Student: How does a small helical binder cover a site where greasy side chains lie beside loops with exposed polar backbone? The target is an AraC family transcriptional regulator from Pseudomonadota, possibly just one domain.

Target sequence: MENQLVELRHLAPNARNRLTETGIPRVAMVKGAIPEHELAAVYDPMINLVLTGSKAMTIGERTMRYDPASYFVMSLGLPAVGEVCPNSVGNPYLAVSLTIDPQMVGMMLADLGHVAPPPCSSGFSVASVTPELLDAWLRMLRLIDNPTDIAALAPSYEREILYRVLQGPHGSNAA

Starting minibinder: MRYFALLAILYRFFERGGDSARILRAALRIIEPWSEEQQRRLTRRINEALGRDITLEEFLEALRTGKPV

Co-folded model of the target and the binder:
């Protein structure tokens, strides 16, 4: 997984201190110290993967921290405050996000057919990354430098990212 | 992680509508075997996120009809 993270960090060189468009639908990136007023927002349902550093999300009274070993899923449009930190050697925070397309996810859930109710019902979660999830993100981000391929390939890579999330283990959340 | 995907679908449906009948039927089939308490927790989460006061009966009827109000 570390080799995949190294390549992912290389593929996101144009990220800025704000949500940065990639040219790929629903895929954005951000790098560096985000201004405090931009860290407090109502977040759309999305998946956020940290590549460098860490992020803490506070929603209500709950704070969840995540780093490159994990990813964050926001399922509800909730007011939240994020804080970002560089890694231990001082490299700036870097992350990519995928805004959840409810049509694509809904059709996938219709095909999978089963969802167990959770013991608690928070609107967000953190889960461990897998090599298969990172590989799908690698193929997605390689489209940044191949923009003529985006229309044909991005939907397939998006579907795989979502599938790996849907099949992933339960994330941690406060009970 | 499927629960959080289900939440995202339902949040957008009650916020904006427009989901396909297939997606809404799938949501109903998924939650049907859940206990009433679990269905009420789901409804409460949607209510809290949207500032709404939807009853469980209204929640389920909205999924059946495709009308989120």
């Amino acid at each position: 997984m570390e080799n995949q993270l190294v390549e992912l960090r290389h593929l996101a060189p144009n990220a800025r201190n704000r949500l940065t468009e990639t040219g790929i639908p629903r895929v954005a990136m951000v790098k560096g110290a985000i201004p405090e007023h931009e860290l407090a927002a109502v977040y759309d349902p999305m998946i956020n993967l940290v590549l460098t550093g860490s992020k803490a999300m506070t929603i209500g009274e709950r704070t969840m921290r995540y780093d490159p070993a994990s990813y964050f899923v926001m399922s509800l449009g909730l007011p939240a405050v994020g804080e970002v930190c560089p890694n231990s050697v001082g490299n700036p925070y870097l992350a990519v996000s995928l805004t959840i397309d409810p049509q694509m996810v809904g059709m996938m859930l219709a095909d999978l057919g089963h969802v167990a109710p959770p013991p608690c019902s928070s609107g967000f979660s953190v889960a461990s990354v897998t090599p298969e999830l990172l590989d799908a993100w690698l193929r997605m981000l390689r489209l940044i430098d191949n923009p003529t391929d985006i229309a044909a390939l991005a939907p397939s890579y998006e579907r795989e990212i979502l599938y790996r999330v849907l099949q992933g283990p339960h994330g941690s959340n406060a009970a | 992680m499927r629960y959080f995907a289900l939440l995202a679908i339902l949040y957008r449906f009650f916020e904006r509508g427009g989901d396909s009948a297939r997606i809404l039927r799938a949501a109903l089939r998924i939650i049907e075997p859940w206990s009433e308490e679990q269905q009420r927790r789901l409804t409460r989460r949607i209510n809290e996120a949207l500032g709404r006061d939807i009853t469980l009966e209204e929640f389920l009827e909205a999924l059946r009809t495709g009308k989120p109000v």

Tutor: It has to bury nonpolar surface without stranding groups that need hydrogen bonds. All structures and binding effects here are computed rather than measured, and may be mistaken.

Student: The first round is A49→G, in helix 3, where alanine rests on target L76. Is that bad news for binding?

Tutor: No, the prediction is neutral. Glycine only grazes target L76, G77 and L78, so the methyl group probably adds little. The starting design remains the running best.

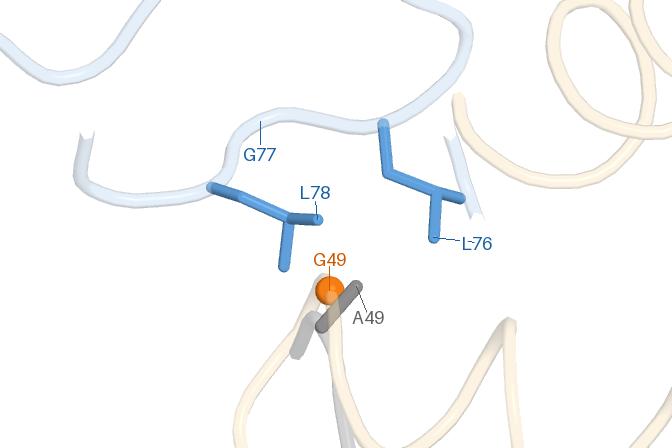
A49→G near target L76, G77 and L78, with old side chains gray, new ones orange and target residues blue. Throughout, dashed lines are the polar contacts of just the one model drawn; the text follows the consensus of the predictions, so the two can differ.

Student: Binder R2 touches target L109, L112, V115 and L166 and hydrogen-bonds to H114 and Q167; binder W34 covers target V115 through P117. Assume R2→V + W34→L. Is binding predicted to drop?

Tutor: Yes, it's predicted to drop, so neither stays. Valine keeps target L109 and V115, leucine only P117. Hydrogen bonds vanish too, including tryptophan's to the V115 backbone. Either substitution could be responsible.

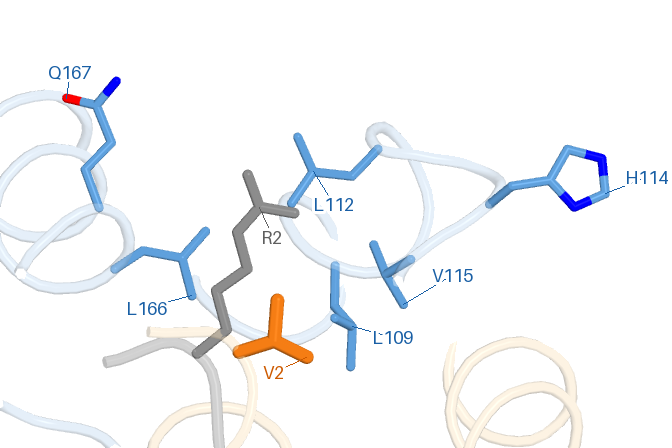
R2→V near target L109, L112, V115, L166 and Q167.

Student: In helix 2, R22 touches target M107 and forms a salt bridge with D111, while I23 meets target Q103, G106 and M107. Does R22→L + I23→M cost us anything?

Tutor: Yes, much predicted binding is lost, and the pair is discarded. No reliable placement emerges, so contacts cannot explain why.

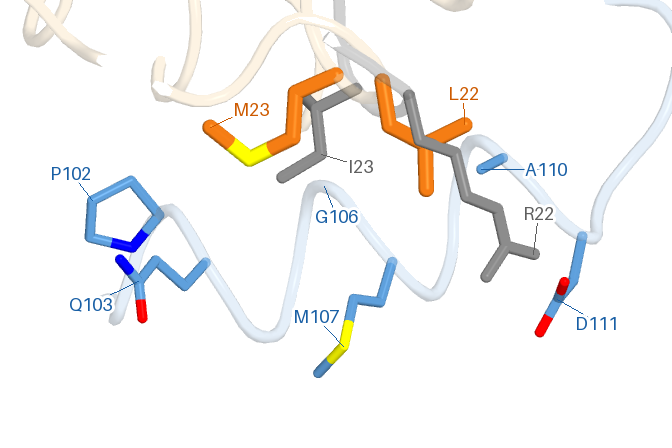
R22→L + I23→M near target Q103, G106, M107 and D111.

Student: L7, in helix 1, lies against target S75 and L76. Frankly, is L7→F bad news?

Tutor: Yes, modelled binding suffers, and leucine stays. The ring may be too bulky for this loop, though the binder's placement is uncertain.

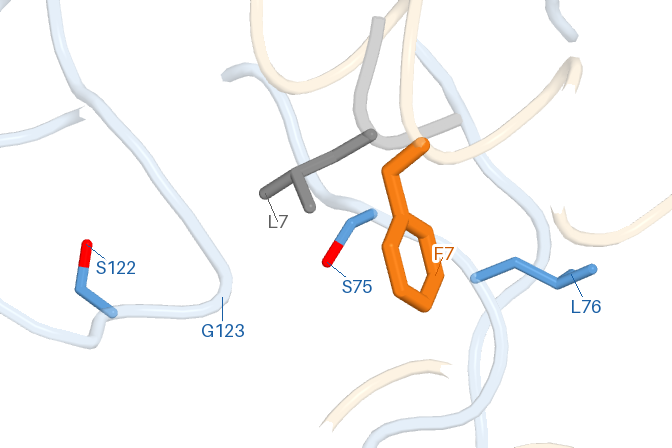
L7→F near target S75, L76, S122 and G123.

Student: Binder R12 forms a salt bridge with target D44 and touches P102. Suppose R12→H were introduced. Is binding expected to fall?

Tutor: No, it's expected to rise, making this the running best. Histidine keeps target P102 without the salt bridge, which seems dispensable. Binder Y11 gains a hydrogen bond to target G77's backbone and binder I30 reaches target L109, so the benefit may be indirect.

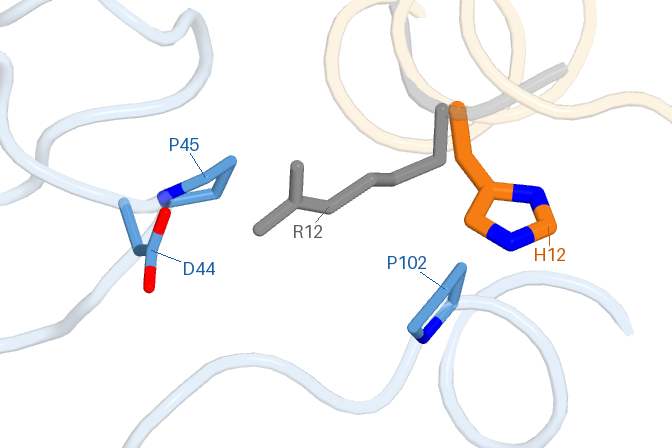
R12→H near target D44, P45 and P102.

Student: L6, in helix 1, sits against target L109. Does L6→Q cost any binding?

Tutor: Yes, the predicted loss is large, so leucine stays. There is no dependable bound structure, but a polar amide plausibly suits this greasy spot poorly.

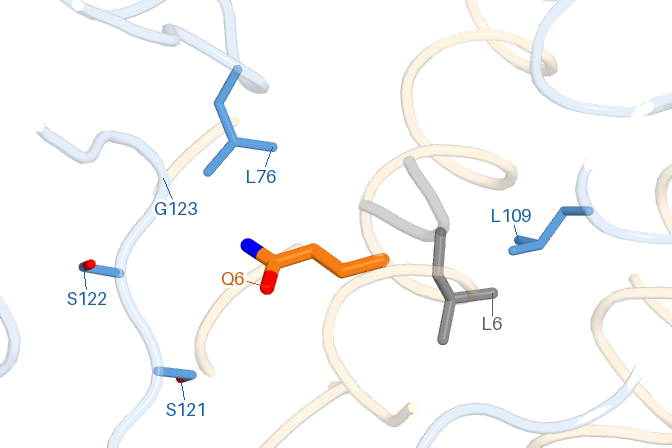
L6→Q laid onto the earlier design's pose, with target L76, L109 and S121 through G123.

Student: Binder S20, in a loop, just brushes target M107. Is S20→G bad news?

Tutor: No, it's neutral in the prediction, and the running best stands. Glycine brushes target Q103 instead. Among other shifts, binder R22 loses its salt bridge to target D111, suggesting that pairing isn't essential.

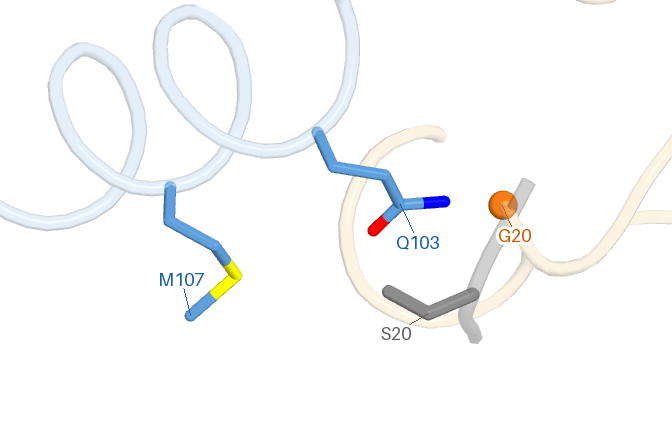
S20→G near target Q103 and M107.

Student: Binder R2 still has its broad contacts, and I9 touches target V105, G106 and L109. Assume R2→A + I9→V. Does predicted binding drop?

Tutor: No, it's predicted to rise, and both join the running best. Alanine touches only target V115, valine only V105, while binder R29 gains hydrogen bonds to the backbone of target L112 and G113. Smaller side chains may let helix 2 settle better, but neither substitution can be credited alone.

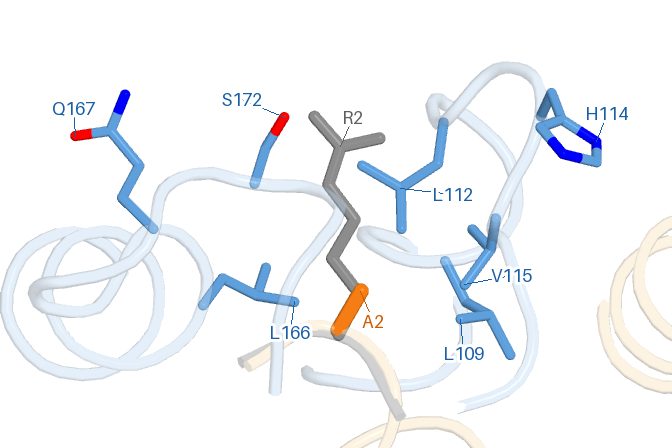
R2→A near target L109, L112, V115, L166 and Q167.

Student: Binder L7 rests on target S75 and L76, and R41, in helix 3, skims target P119 through S121. Does L7→F + R41→Y cost us anything?

Tutor: Yes, computed binding is lost, and neither is kept. Phenylalanine adds target S122 and G123, and tyrosine hydrogen-bonds to S121's backbone. However, binder F4 loses its backbone hydrogen bond to target S75, perhaps because the added bulk nudges helix 1.

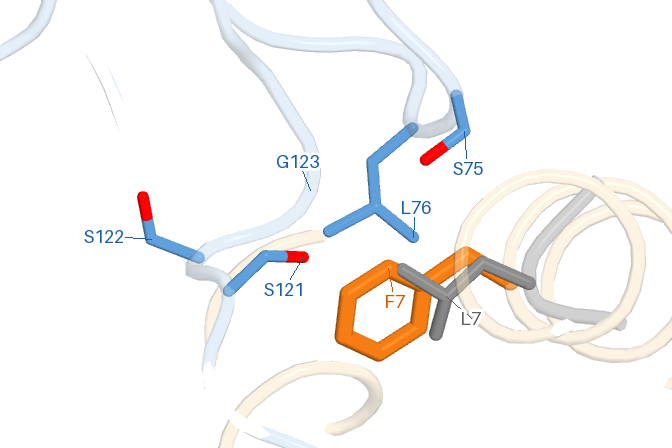
L7→F near target S75, L76 and S121 through G123.

Student: Binder A2 touches target V115, and binder Q38 touches target P117. Is A2→L + Q38→M bad news?

Tutor: No, the modelled effect is neutral, so the running best holds. Leucine reaches target L109, L112 and Q167, and methionine keeps P117. Binder F4 shifts from target I100 and V165 toward S75, G123 and F124, so gains and losses may cancel.

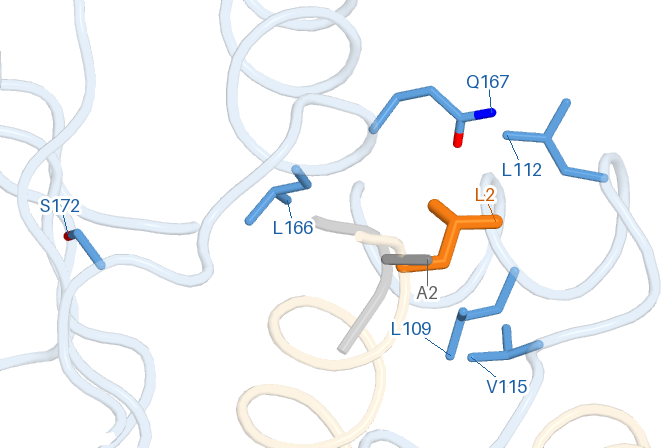
A2→L near target L109, L112, V115 and Q167.

Student: R45, in helix 3, touches target L76 and S122 and hydrogen-bonds to S121's backbone. With R45→Q, is binding predicted to drop?

Tutor: No, it's predicted to stay level, and arginine remains. Glutamine keeps the packing and bonds to target S122's backbone instead, apparently an even trade.

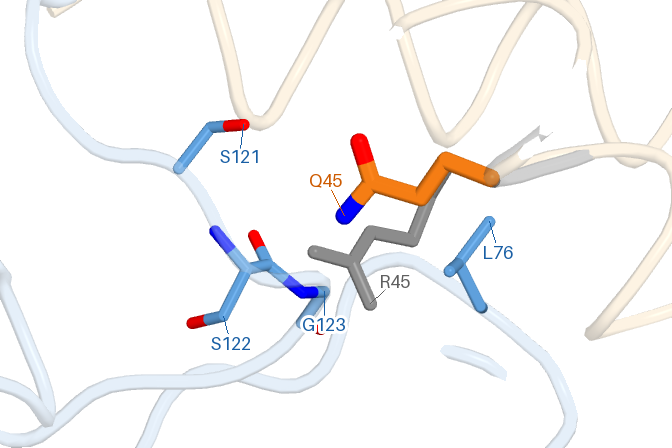
R45→Q near target L76, S121, S122 and G123.

Student: Binder R45 has those same contacts, while R22 touches target M107 and A110 and pairs with D111. Does R22→M + R45→E cost anything?

Tutor: No predicted cost; binding holds, though neither is adopted. Methionine hardly reaches target M107, and glutamate hydrogen-bonds to S121 and S122. Neither positive charge appears essential.

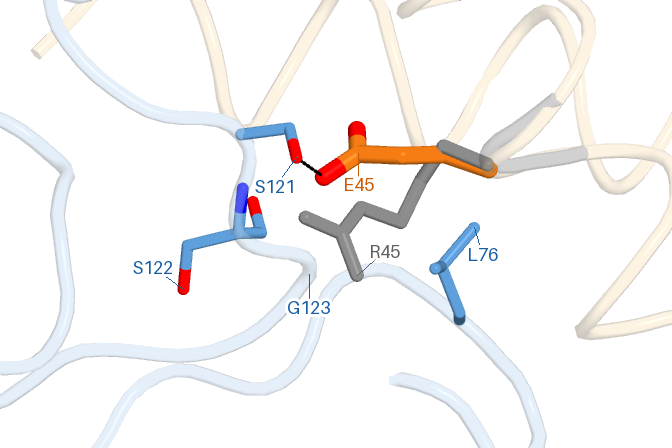
R45→E near target L76, S121, S122 and G123.

Student: M1, at the binder's tip, touches target V73 and L166, with a backbone hydrogen bond to L166. Is M1→S bad news?

Tutor: No, good news: predicted binding rises, giving a new running best. Serine's backbone bonds to the backbones of target V165, L166 and G168, and the residue also hydrogen-bonds to H170. Binder F4 adds target V105 and L162. A small polar tip probably lets the helix seat more snugly.

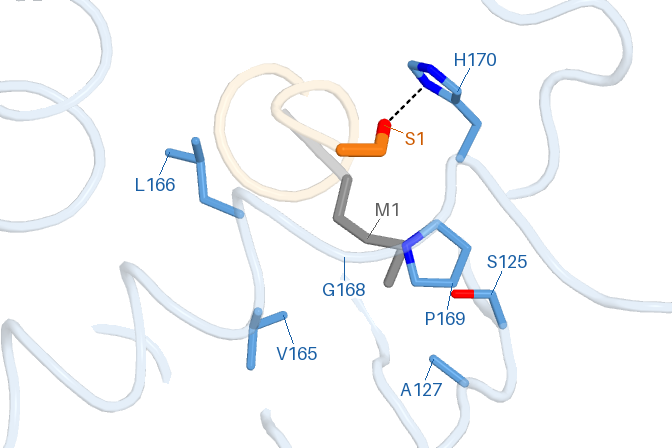
M1→S near target V165, L166, G168 and H170.

Student: Binder Y11 covers target P45, L76 and G77, bonding to G77's backbone; binder I30 meets target L109 and V115. Assume Y11→E + I30→R. Is binding expected to drop?

Tutor: Yes, it's expected to drop sharply, so both are discarded. Glutamate keeps target L76 and the G77 bond but loses P45. Arginine keeps V115 and bonds to the backbones of L109 and L112. Binder F4 loses its bond to target S75. Charges probably suit these nonpolar patches poorly, though the blame can't be divided.

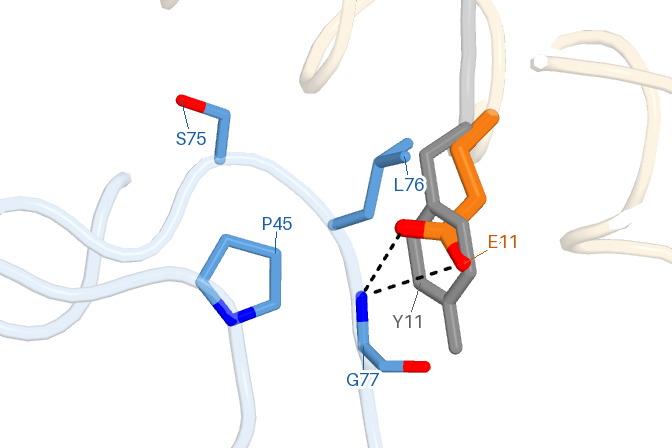
Y11→E near target P45, S75, L76 and G77.

Student: Binder Y11 holds that same patch, and R22 meets target M107, A110 and D111. Does Y11→P + R22→N cost us binding?

Tutor: Yes, a great deal in the prediction, and neither stays. Proline just grazes target L76, and asparagine has no stable contact. Since position 22 tolerated methionine, I suspect the proline, which removes the aromatic ring and can distort a helix, but it isn't tested alone.

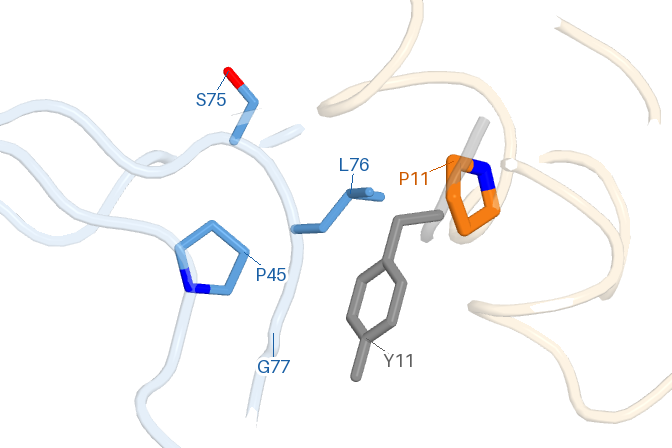
Y11→P near target P45, S75, L76 and G77.

Student: Binder F4 nestles among target V73, I100, V105, L162, V165 and L166, its backbone bonded to S75. Is F4→R bad news?

Tutor: Yes, predicted binding suffers badly, so phenylalanine stays. Arginine retains target V73, L166 and the S75 bond, and bonds to V165's backbone, but loses I100, V105 and L162. One extra hydrogen bond is unlikely to repay lost packing and a charge in an oily pocket.

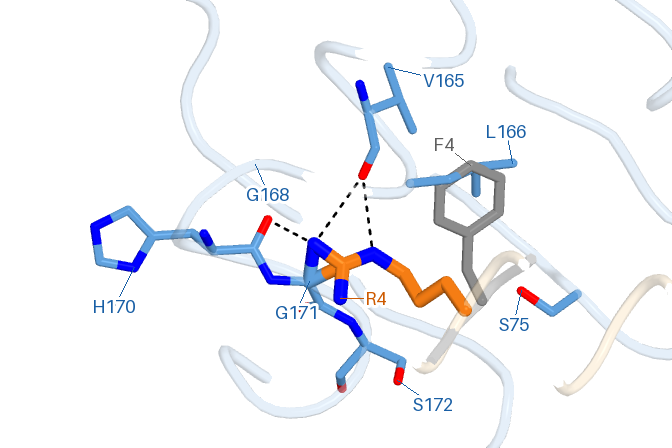
F4→R near target S75, V165, L166, G168 and H170.

Student: Which design is best overall?

Tutor: The one carrying M1→S + R2→A + I9→V + R12→H. It is predicted to bind far better than the start, with a confidently modelled interface.

Final sequence: SAYFALLAVLYHFFERGGDSARILRAALRIIEPWSEEQQRRLTRRINEALGRDITLEEFLEALRTGKPV

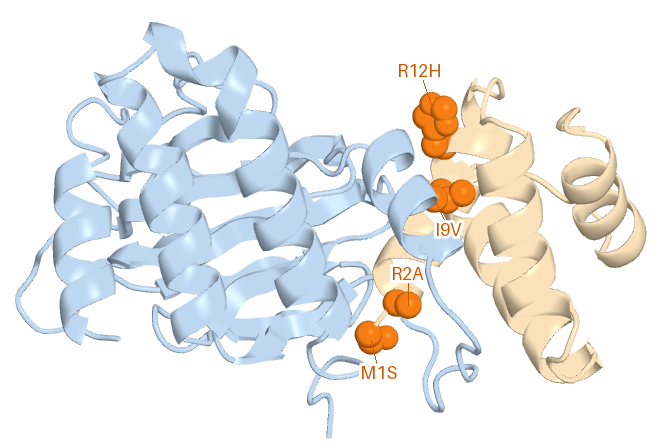
The final complex, target pale blue and binder pale orange, with side chains that differ from the start as orange spheres.

Student: What does this target want from a binder?

Tutor: The predictions favor a largely nonpolar face on helix 1: F4 in the hydrophobic pocket, L6 on target L109, L7 against target S75 and L76, and Y11 over target P45 and G77. Helix 2 adds packing through I23 and I30, and binder W34 lies along target A116 and P117, though those three were only changed alongside other residues.

Around that core, they favor hydrogen bonds to the target's backbone, as from binder S1 and R29, along with histidine at 12 and the smaller pair A2 and V9. Salt bridges appear optional, and binder positions 20, 38, 45 and 49 tolerate the replacements tried. They disfavor arginine at 4, glutamine at 6, phenylalanine at 7, and the combinations that put charge at 11 and 30 or proline at 11.